# What a Nanobody Needs to Hold a PaaX-like Cas2-like Domain

The target is the Transcriptional repressor PaaX-like central Cas2-like domain-containing protein, from Parcubacteria group.

Target sequence: MLYRIDEIQLKKPTIWDKKWRLIMFDIPHNKKASRDALRAKLRQLDFYPLQKSVFVTPYPCEDEIDFIGSVFGVRSHILILSLPTFSEDGTWQNYFNLKKL

Starting nanobody, numbered sequentially along the chain: QVQLQESGGGLVQAGESLRLSCAASGGTLSTYVSGWFRQAPGKEREFVASILAGGGSTYAMDFVKGRFTISRDNSKNTLYLQMNSLKPEDTAVYYCAAFEGWRVGNSPGYEGYWGQGTQVTVSS

This is the structural model for those sequences.
Amino acid sequence: MLYRIDEIQLKKPTIWDKKWRLIMFDIPHNKKASRDALRAKLRQLDFYPLQKSVFVTPYPCEDEIDFIGSVFGVRSHILILSLPTFSEDGTWQNYFNLKKL
Amino acid sequence: QVQLQESGGGLVQAGESLRLSCAASGGTLSTYVSGWFRQAPGKEREFVASILAGGGSTYAMDFVKGRFTISRDNSKNTLYLQMNSLKPEDTAVYYCAAFEGWRVGNSPGYEGYWGQGTQVTVSS
Repeated sequence: MLYRIDEIQLKKPTIWDKKWRLIMFDIPHNKKASRDALRAKLRQLDFYPLQKSVFVTPYPCEDEIDFIGSVFGVRSHILILSLPTFSEDGTWQNYFNLKKL
Repeated sequence: QVQLQESGGGLVQAGESLRLSCAASGGTLSTYVSGWFRQAPGKEREFVASILAGGGSTYAMDFVKGRFTISRDNSKNTLYLQMNSLKPEDTAVYYCAAFEGWRVGNSPGYEGYWGQGTQVTVSS
């Protein structure tokens, strides 16, 4: 499996597995350029920004985040937390169009 | 392999405050990503707040933001949740958890360390 940083895309399964993936990072000041690049890439991939260093997606992303973190040299500063869906996640579901009308 | 023990739960009136504690042993809490989860009767366990390893950046879910504050005291190896302006819908068992490494996998509950839980009951 080969990735290129400028071509990487998330797989978006048609059936949601009912899990959220929070991408959290604490990147030191001396790696500010890499931190900014990581944030820009996450926004480009349609991750929803909850805070400057916290993003969320409903899609599987572990391989993609691992690759991106390696390219930017910040892999050790990134955590992916997998959460089940919960009753107050409506804003997230709306952003990703997961609710049915 | 860290061991976690929560305390500080109880019965309070709406609008009051509680501080939950999570004492860690067998490991240094500041080397983990740690946080609080809660589970109300008949509902799934839900994420409340987290604090990152090292520098300790925090995140709290919107449904508690401004009311709950997560913190860690490294000298006491203890995680806290300050819960202000409590509402009846905050009634739940609160769990602390700690997760190793930069990658936690798809199921933090399977690879994380969890406390036994402490009951918080908020009456109107």

All structures and binding outcomes described here are computed predictions; none has been measured.

## Trial 1: S57K/T58Q/S107L

What is the net effect on binding when the starting design, our first running best, is altered to give the S57K/T58Q/S107L variant?

Prediction: a net loss in binding. The running best stays as it is.

Positions 57 and 58 lie in CDR2, the second of the nanobody's three variable loops, and 107 lies in CDR3, the third. Before the change, the binder's Ser57, Thr58 and Ser107 make only slight contact with the target's Asp26, Gln51 and Lys19, respectively. The variant's modelled pose is too uncertain to show what the new side chains do. The contacts therefore don't explain the loss, and no single mutation can be blamed.

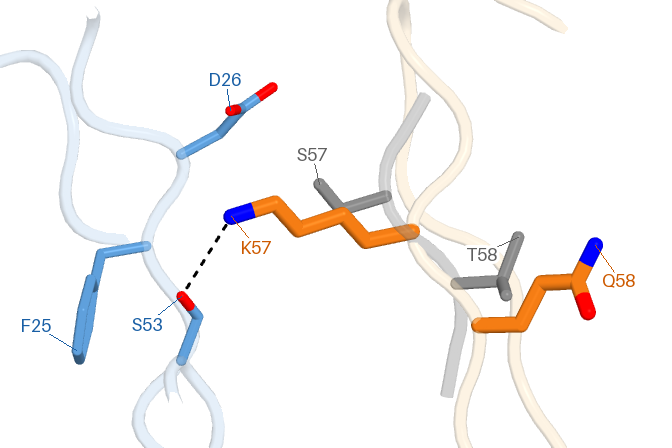
Close-up of S57K and T58Q, with the old side chains in gray, the new ones in orange and the target's Phe25, Asp26 and Ser53 in blue. Throughout, dashed lines are the polar contacts of just the one model drawn; the discussion ignores those that don't recur across predictions.

## Trial 2: G101L

Does the G101L variant still hold onto the target as well as before?

Prediction: yes, and even better. G101L is carried forward in the new running best.

Binder residue 101 is in CDR3. Glycine has no side chain, and Gly101 only grazes the target's Leu79. Leu101 packs against the target's His77. Nearby, the binder's Phe99 gains packing on Leu79 and its Val104 on Arg75, while the backbone of Thr58 hydrogen-bonds to Gln51. Some CDR2 packing disappears: Leu52 on Phe25, and Tyr59 on Leu22. A likely reason for the predicted gain is that leucine supplies a greasy surface where glycine offers almost none.

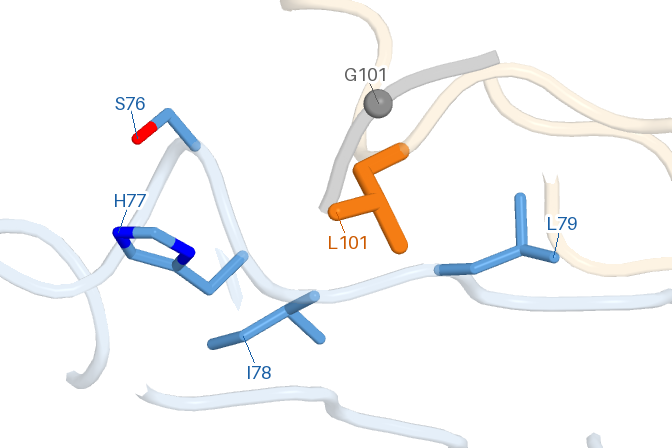
Close-up of G101L, with the old binder laid onto the new pose and the target's Ser76, His77, Ile78 and Leu79 drawn.

## Trial 3: S57N

I'm tempted to drop S57N from the panel. Would that mean missing a better binder?

Prediction: no, it binds about the same. The running best is unchanged.

This trial returns to CDR2 position 57, now with a single mutation. Ser57 has no steady contact with the target, and neither does Asn57. Elsewhere, the binder's Trp102 stops packing on the target's Ile80. The swap exchanges one small, uncharged polar side chain for another at a spot that does little in the model, which probably accounts for the flat result.

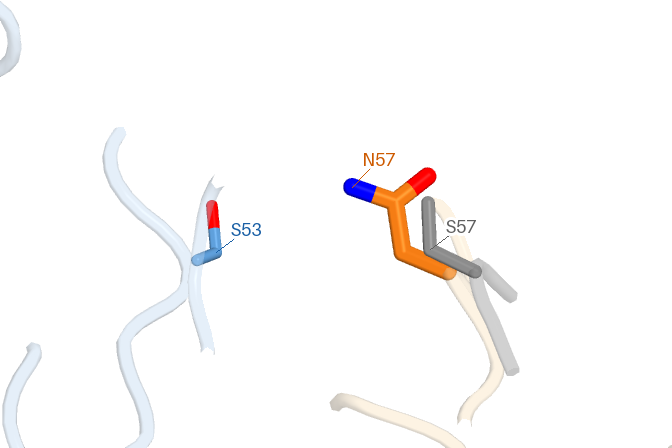
Close-up of S57N, with the target's Ser53 drawn.

## Trial 4: N106D

What is the net effect on binding when the running best is altered to give the N106D variant?

Prediction: no net effect. The running best is kept.

Asn106, in the binder's CDR3, makes slight contact with the target's Glu62. Asp106 makes no steady contact at all. Two things shift nearby: Val104 no longer packs on the target's Arg75, and the binder's Glu46 sits close to the target's Glu88, a pairing of like charges. Neither change registers in the predicted outcome. Perhaps position 106 simply contributes too little, as either residue, for this swap to matter.

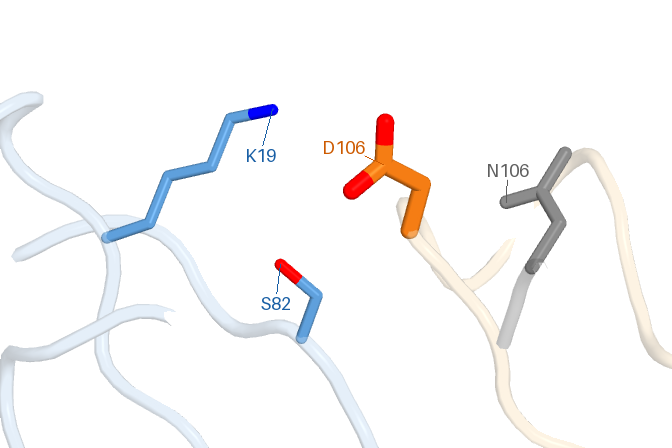
Close-up of N106D, with the old binder laid onto the new pose and the target's Lys19 and Ser82 drawn.

## Trial 5: A53P/N106V/E111L

Does the A53P/N106V/E111L variant still hold onto the target as well as before?

Prediction: no, it holds on less well. None of the three mutations is carried forward.

Ala53 is in CDR2 and touches the target's Asp26 lightly. Asn106 does the same with Glu62, and Glu111, also in CDR3, has no steady contact. The variant's pose can't be modelled with confidence, so its new contacts are unknown. The trial shows that the trio is predicted to fail together, without revealing which member is responsible.

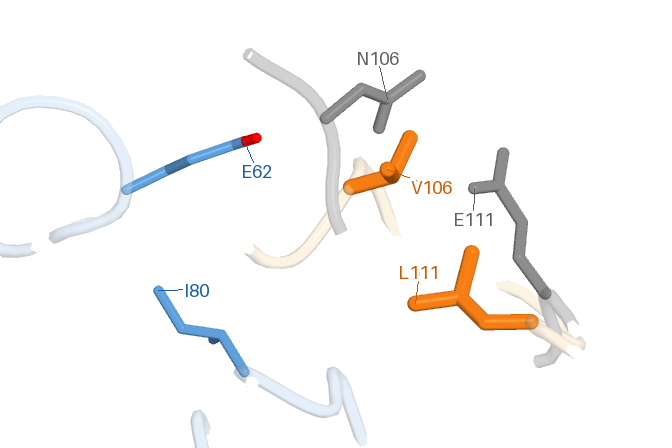
Close-up of N106V and E111L, with the target's Glu62 and Ile80 drawn.

## Trial 6: G54R/G55S/N106V

I'm tempted to drop G54R/G55S/N106V from the panel. Would that mean missing a better binder?

Prediction: yes, keep it; it binds better. All three mutations join the running best.

In CDR2, Gly54 only brushes the target's Asp26, and Gly55 has no steady contact. Arg54 forms a salt bridge with Asp26, hydrogen-bonds through its side chain to the backbone of Ile27, and packs on Pro28. Its own backbone also hydrogen-bonds to Asp26. Ser55 reaches Asp26 with both backbone and side-chain hydrogen bonds. In CDR3, Val106 packs on the target's Leu81 and pairs backbone to backbone with Ile80 and Ser82.

Some packing is lost, including Phe37 on Leu83 and Trp102 on Ile80. The opposite charges of Arg54 and Asp26 plausibly help, but the three mutations arrive together and their shares can't be separated.

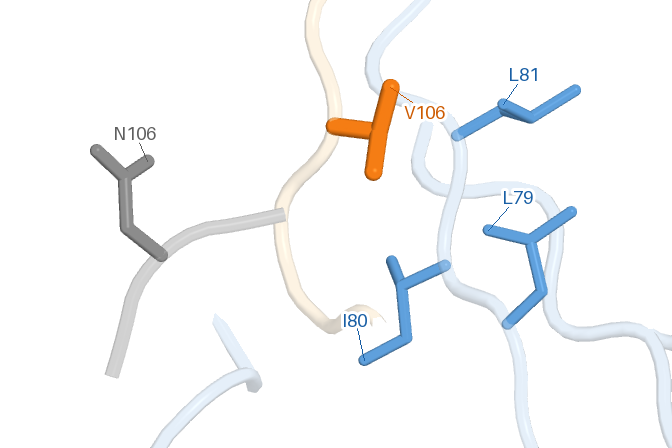
Close-up of N106V, with the old binder laid onto the new pose and the target's Leu79, Ile80 and Leu81 drawn.

## Trial 7: W102L

What is the net effect on binding when the running best is altered to give the W102L variant?

Prediction: a net loss in binding. Trp102 stays in the running best.

Trp102 sits in CDR3 and packs on the target's Ser76. Leu102 packs there too, so the direct contact survives. What goes missing is next door, where the binder's Leu101 no longer packs on His77. That lost packing may contribute to the predicted decline, but the contacts give no firm explanation.

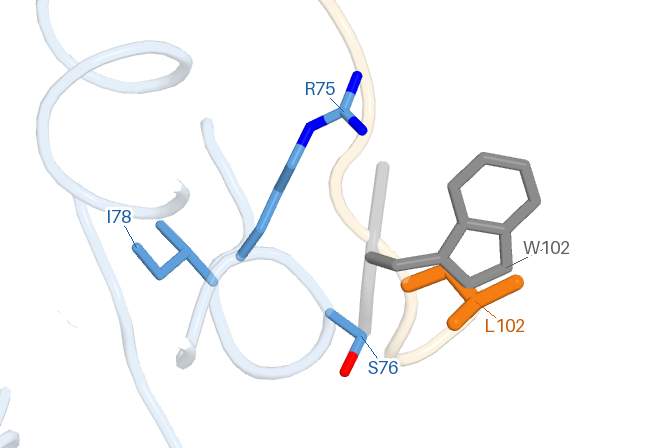
Close-up of W102L, with the target's Arg75, Ser76 and Ile78 drawn.

## Trial 8: A53V

Does the A53V variant still hold onto the target as well as before?

Prediction: no, it holds on less well. The running best keeps Ala53.

In the current running best, the backbone of Ala53 in CDR2 hydrogen-bonds to the target's Asp26. Val53 keeps that same bond, and no other contact changes. Valine is bulkier than alanine, but nothing in the modelled contacts shows why that should hurt. The loss remains unexplained.

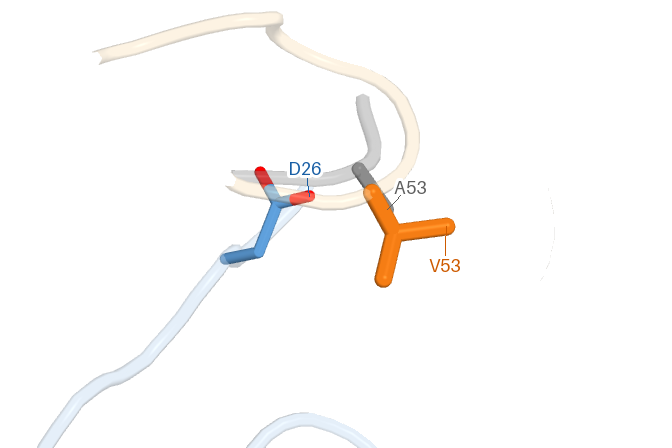
Close-up of A53V, with the target's Asp26 drawn.

## Trial 9: W102T

I'm tempted to drop W102T from the panel. Would that mean missing a better binder?

Prediction: no, it binds about the same. The running best is unchanged.

At this CDR3 position, Trp102 packs on the target's Ser76, while the much smaller Thr102 only grazes it. Leu101 again stops packing on His77, and Arg103 loses its backbone pairing with Ile80. On contacts alone, this looks like a worse swap than W102L, yet it is predicted to be the milder one. The contacts don't resolve that puzzle, though they do caution against ranking variants by counting touches.

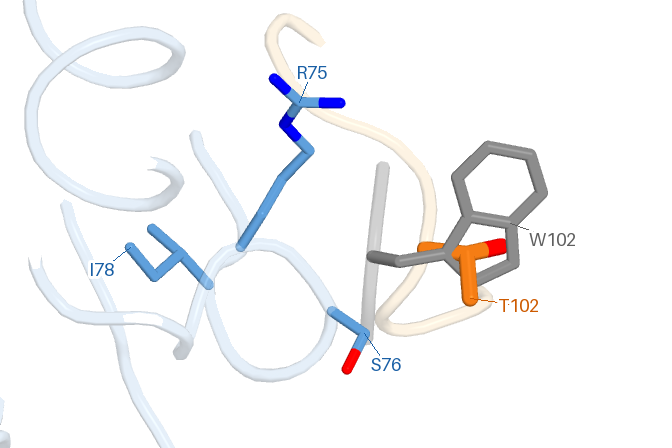
Close-up of W102T, with the target's Arg75, Ser76 and Ile78 drawn.

## Trial 10: A53P

What is the net effect on binding when the running best is altered to give the A53P variant?

Prediction: a net gain in binding, and a large one. A53P is carried forward in the new running best.

Ala53 holds the target's Asp26 through a backbone hydrogen bond. Pro53 gives that up and packs on Asp26 instead. One contact replaces another, so the list of contacts alone hardly accounts for so large a predicted gain. A possible reason is proline's rigid ring, which may help hold CDR2 in a suitable shape. The same mutation was part of the losing trio in Trial 5, but there it came with two others and without Arg54 and Ser55.

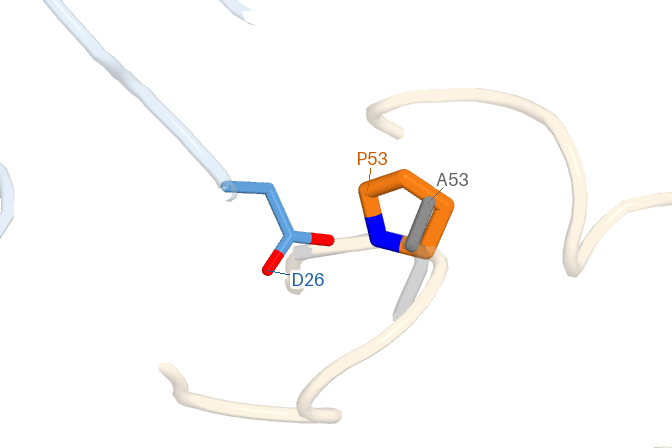
Close-up of A53P, with the target's Asp26 drawn.

## Trial 11: R54E/S55R/Y59A

Does the R54E/S55R/Y59A variant still hold onto the target as well as before?

Prediction: no, it holds on far less well. The running best stays.

All three positions are in CDR2. Glu54 loses the salt bridge and hydrogen bonds that Arg54 makes, and merely brushes Asp26. Arg55 also touches Asp26 only lightly, without Ser55's hydrogen bonds. Ala59 still packs on the target's Gln51 and Val54 but no longer reaches Leu50, as Tyr59 does. Placing a negative glutamate near the negative Asp26 probably hurts, although the trial can't divide the blame among the three mutations.

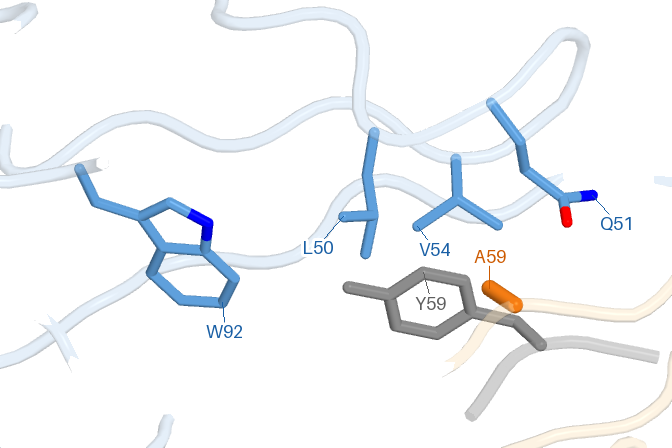
Close-up of Y59A, with the target's Leu50, Gln51, Val54 and Trp92 drawn.

## Trial 12: S57N

I'm tempted to drop S57N from the panel this time too. Would that mean missing a better binder?

Prediction: no, it binds about the same. The running best is unchanged.

The mutation from Trial 3 is tested again, now beside Pro53, Arg54 and Ser55. Ser57 still has no steady contact, and Asn57 adds only a light touch on the target's Ser53. Leu101 in CDR3 stops packing on Asp26. As before, the likely reason for the flat result is that one small polar residue replaces another at the fringe of the interface.

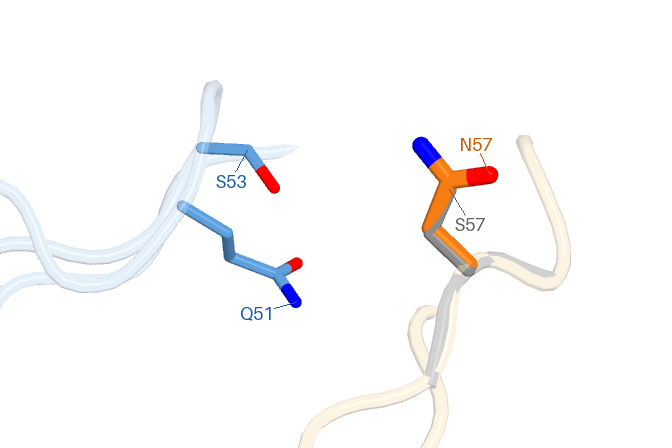
Close-up of S57N, with the target's Gln51 and Ser53 drawn.

## Trial 13: S55T/E100L/V106I

What is the net effect on binding when the running best is altered to give the S55T/E100L/V106I variant?

Prediction: a net loss in binding. The running best is kept.

Thr55 in CDR2 preserves both of Ser55's hydrogen bonds to Asp26. In CDR3, Leu100 touches the target's Leu79 as lightly as Glu100 does. The visible difference is at 106: Ile106 still packs on Leu79 and pairs with Ile80, but loses the packing on Leu81 and the backbone bond to Ser82. Those losses may matter, but this trial doesn't isolate the cause.

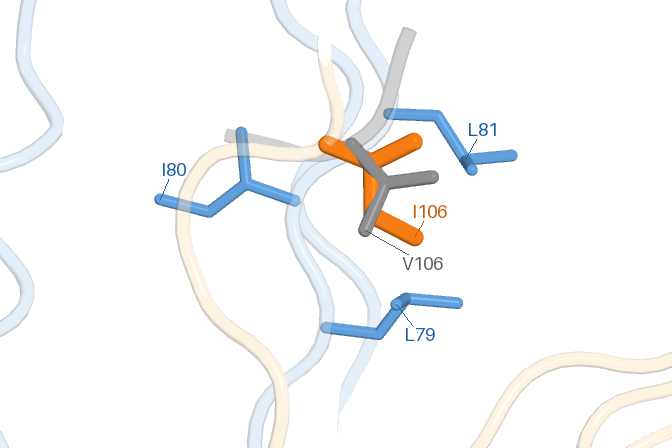
Close-up of V106I, with the target's Leu79, Ile80 and Leu81 drawn.

## Trial 14: P53Y/Y59I/L101Q

Does the P53Y/Y59I/L101Q variant still hold onto the target as well as before?

Prediction: no, it holds on far less well. The running best stays.

Each mutation replaces a residue with real work to do. Pro53 packs on Asp26; Tyr59 packs on Leu50, Gln51 and Val54; Leu101 packs on Asp26 and His77 and pairs through its backbone with Leu79. The variant has no reliable modelled pose, so the fate of these contacts is unknown. Swapping greasy leucine for polar glutamine may be part of the problem, but the three changes can't be told apart.

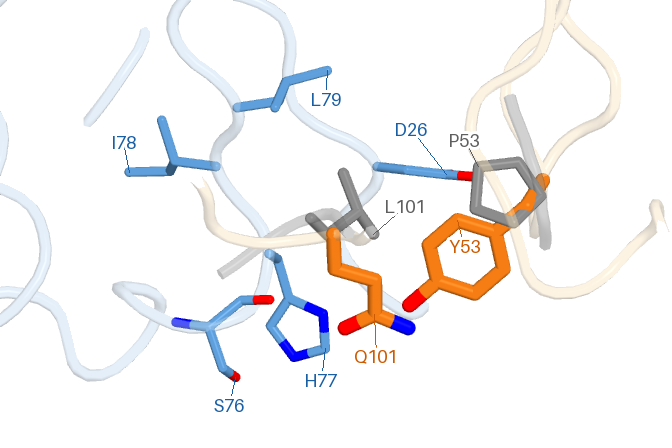
Close-up of L101Q and P53Y, with the target's Asp26, Ser76, His77, Ile78 and Leu79 drawn.

## Trial 15: V106I

I'm tempted to drop V106I from the panel. Would that mean missing a better binder?

Prediction: no, it binds about the same. Val106 remains in the running best.

Alone, Ile106 keeps everything Val106 does in CDR3: packing on the target's Leu79 and Leu81, and backbone pairing with Ile80 and Ser82. Only Leu101's packing on Asp26 drops out. The two side chains are both greasy and similar in size, which probably explains the tie. It also suggests that V106I by itself doesn't account for the predicted loss in Trial 13.

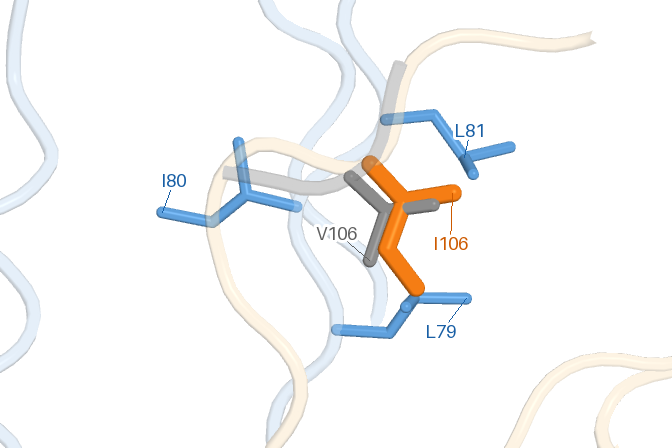
Close-up of V106I, with the target's Leu79, Ile80 and Leu81 drawn.

## Trial 16: P53Y/V104M/G105M

What is the net effect on binding when the running best is altered to give the P53Y/V104M/G105M variant?

Prediction: a net loss in binding. The running best is unchanged.

The two CDR3 methionines gain contacts. Met104 packs on the target's Ile65, Asp66, Arg75 and Ile80, though it gives up Val104's packing on Glu62. Met105 packs on Glu62, Ile80 and Ser82, where Gly105 makes only slight contact. In CDR2, Tyr53 trades proline's packing for a backbone hydrogen bond to Asp26, while neighboring Arg54 loses its salt bridge and its bond to Ile27's backbone. Losing that charge pairing may outweigh the added packing, but the mutations aren't separated.

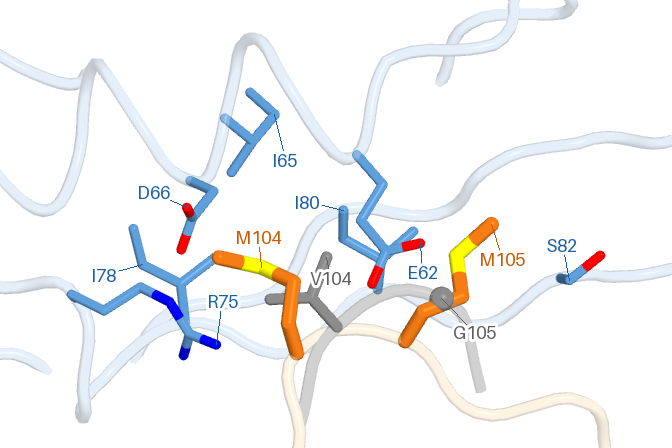
Close-up of V104M and G105M, with the target's Glu62, Ile65, Asp66, Arg75, Ile78, Ile80 and Ser82 drawn.

## Trial 17: S55K/F99V/L101T

Does the S55K/F99V/L101T variant still hold onto the target as well as before?

Prediction: no, it holds on far less well. The running best stays.

Lys55 packs on Asp26 but lacks Ser55's hydrogen bonds. In CDR3, Val99 only skims Leu81, whereas Phe99 packs on both Leu79 and Leu81. Thr101 keeps just a light touch on Leu79. The whole pose shifts, bringing a few new contacts, such as Pro53 on Leu79, and removing others, such as Arg54's backbone bond to Asp26. Smaller side chains at 99 and 101 probably fill the surface less well, though the trial tests all three mutations at once.

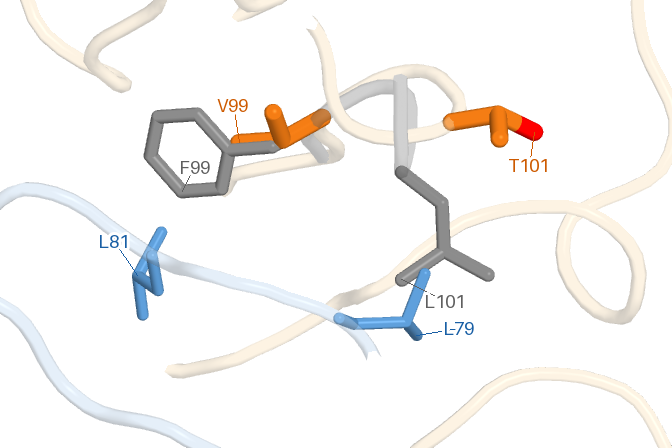
Close-up of L101T and F99V, with the old binder laid onto the new pose and the target's Leu79 and Leu81 drawn.

## The overall best

The best design is the one from Trial 10, carrying A53P/G54R/G55S/G101L/N106V. It is predicted to bind far better than the starting design, and its modelled interface is confident.

Final sequence: QVQLQESGGGLVQAGESLRLSCAASGGTLSTYVSGWFRQAPGKEREFVASILPRSGSTYAMDFVKGRFTISRDNSKNTLYLQMNSLKPEDTAVYYCAAFELWRVGVSPGYEGYWGQGTQVTVSS

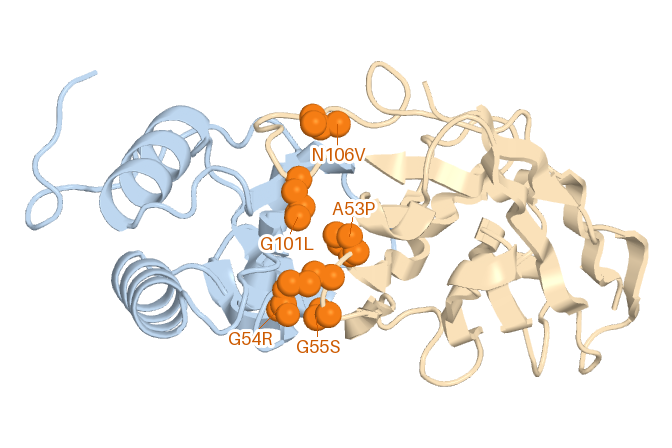
The whole final complex, with the target in pale blue, the binder in pale orange and the side chains that differ from the start as orange spheres.

## What this target wants from a binder

The predictions favor a CDR2 built around the target's Asp26. Proline at 53 has the clearest support: alone, it beats alanine by a wide margin, while valine falls short of alanine. Tyrosine appears there only in losing combinations. At 54, a positive arginine suits Asp26, and an acid is best avoided. At 55, a small hydroxyl side chain makes the hydrogen bonds, which lysine and arginine lose. The evidence at 54 and 55 comes entirely from combined mutations.

CDR3 needs greasy side chains along the strand containing Leu79, Ile80 and Leu81. Leucine at 101 is favored over glycine on its own; polar replacements appear only in losing groups. Valine and isoleucine serve equally at 106. Phenylalanine at 99 packs well, and its one smaller replacement came in a losing trio. Position 102 tolerates threonine but not leucine, for reasons the contacts leave open.

Tyr59 packs on Leu50, Gln51 and Val54, so a large aromatic looks worth keeping, although its replacements were never tested alone. Position 57 accepts asparagine without benefit. The framework's Phe47, Met61 and Phe63 also pack on the target, but no trial changes them.

Above all, the predictions favor keeping the Asp26 contacts and the greasy CDR3 surface together. Extra packing elsewhere, as with the methionines at 104 and 105, is no guarantee of a better predicted binder.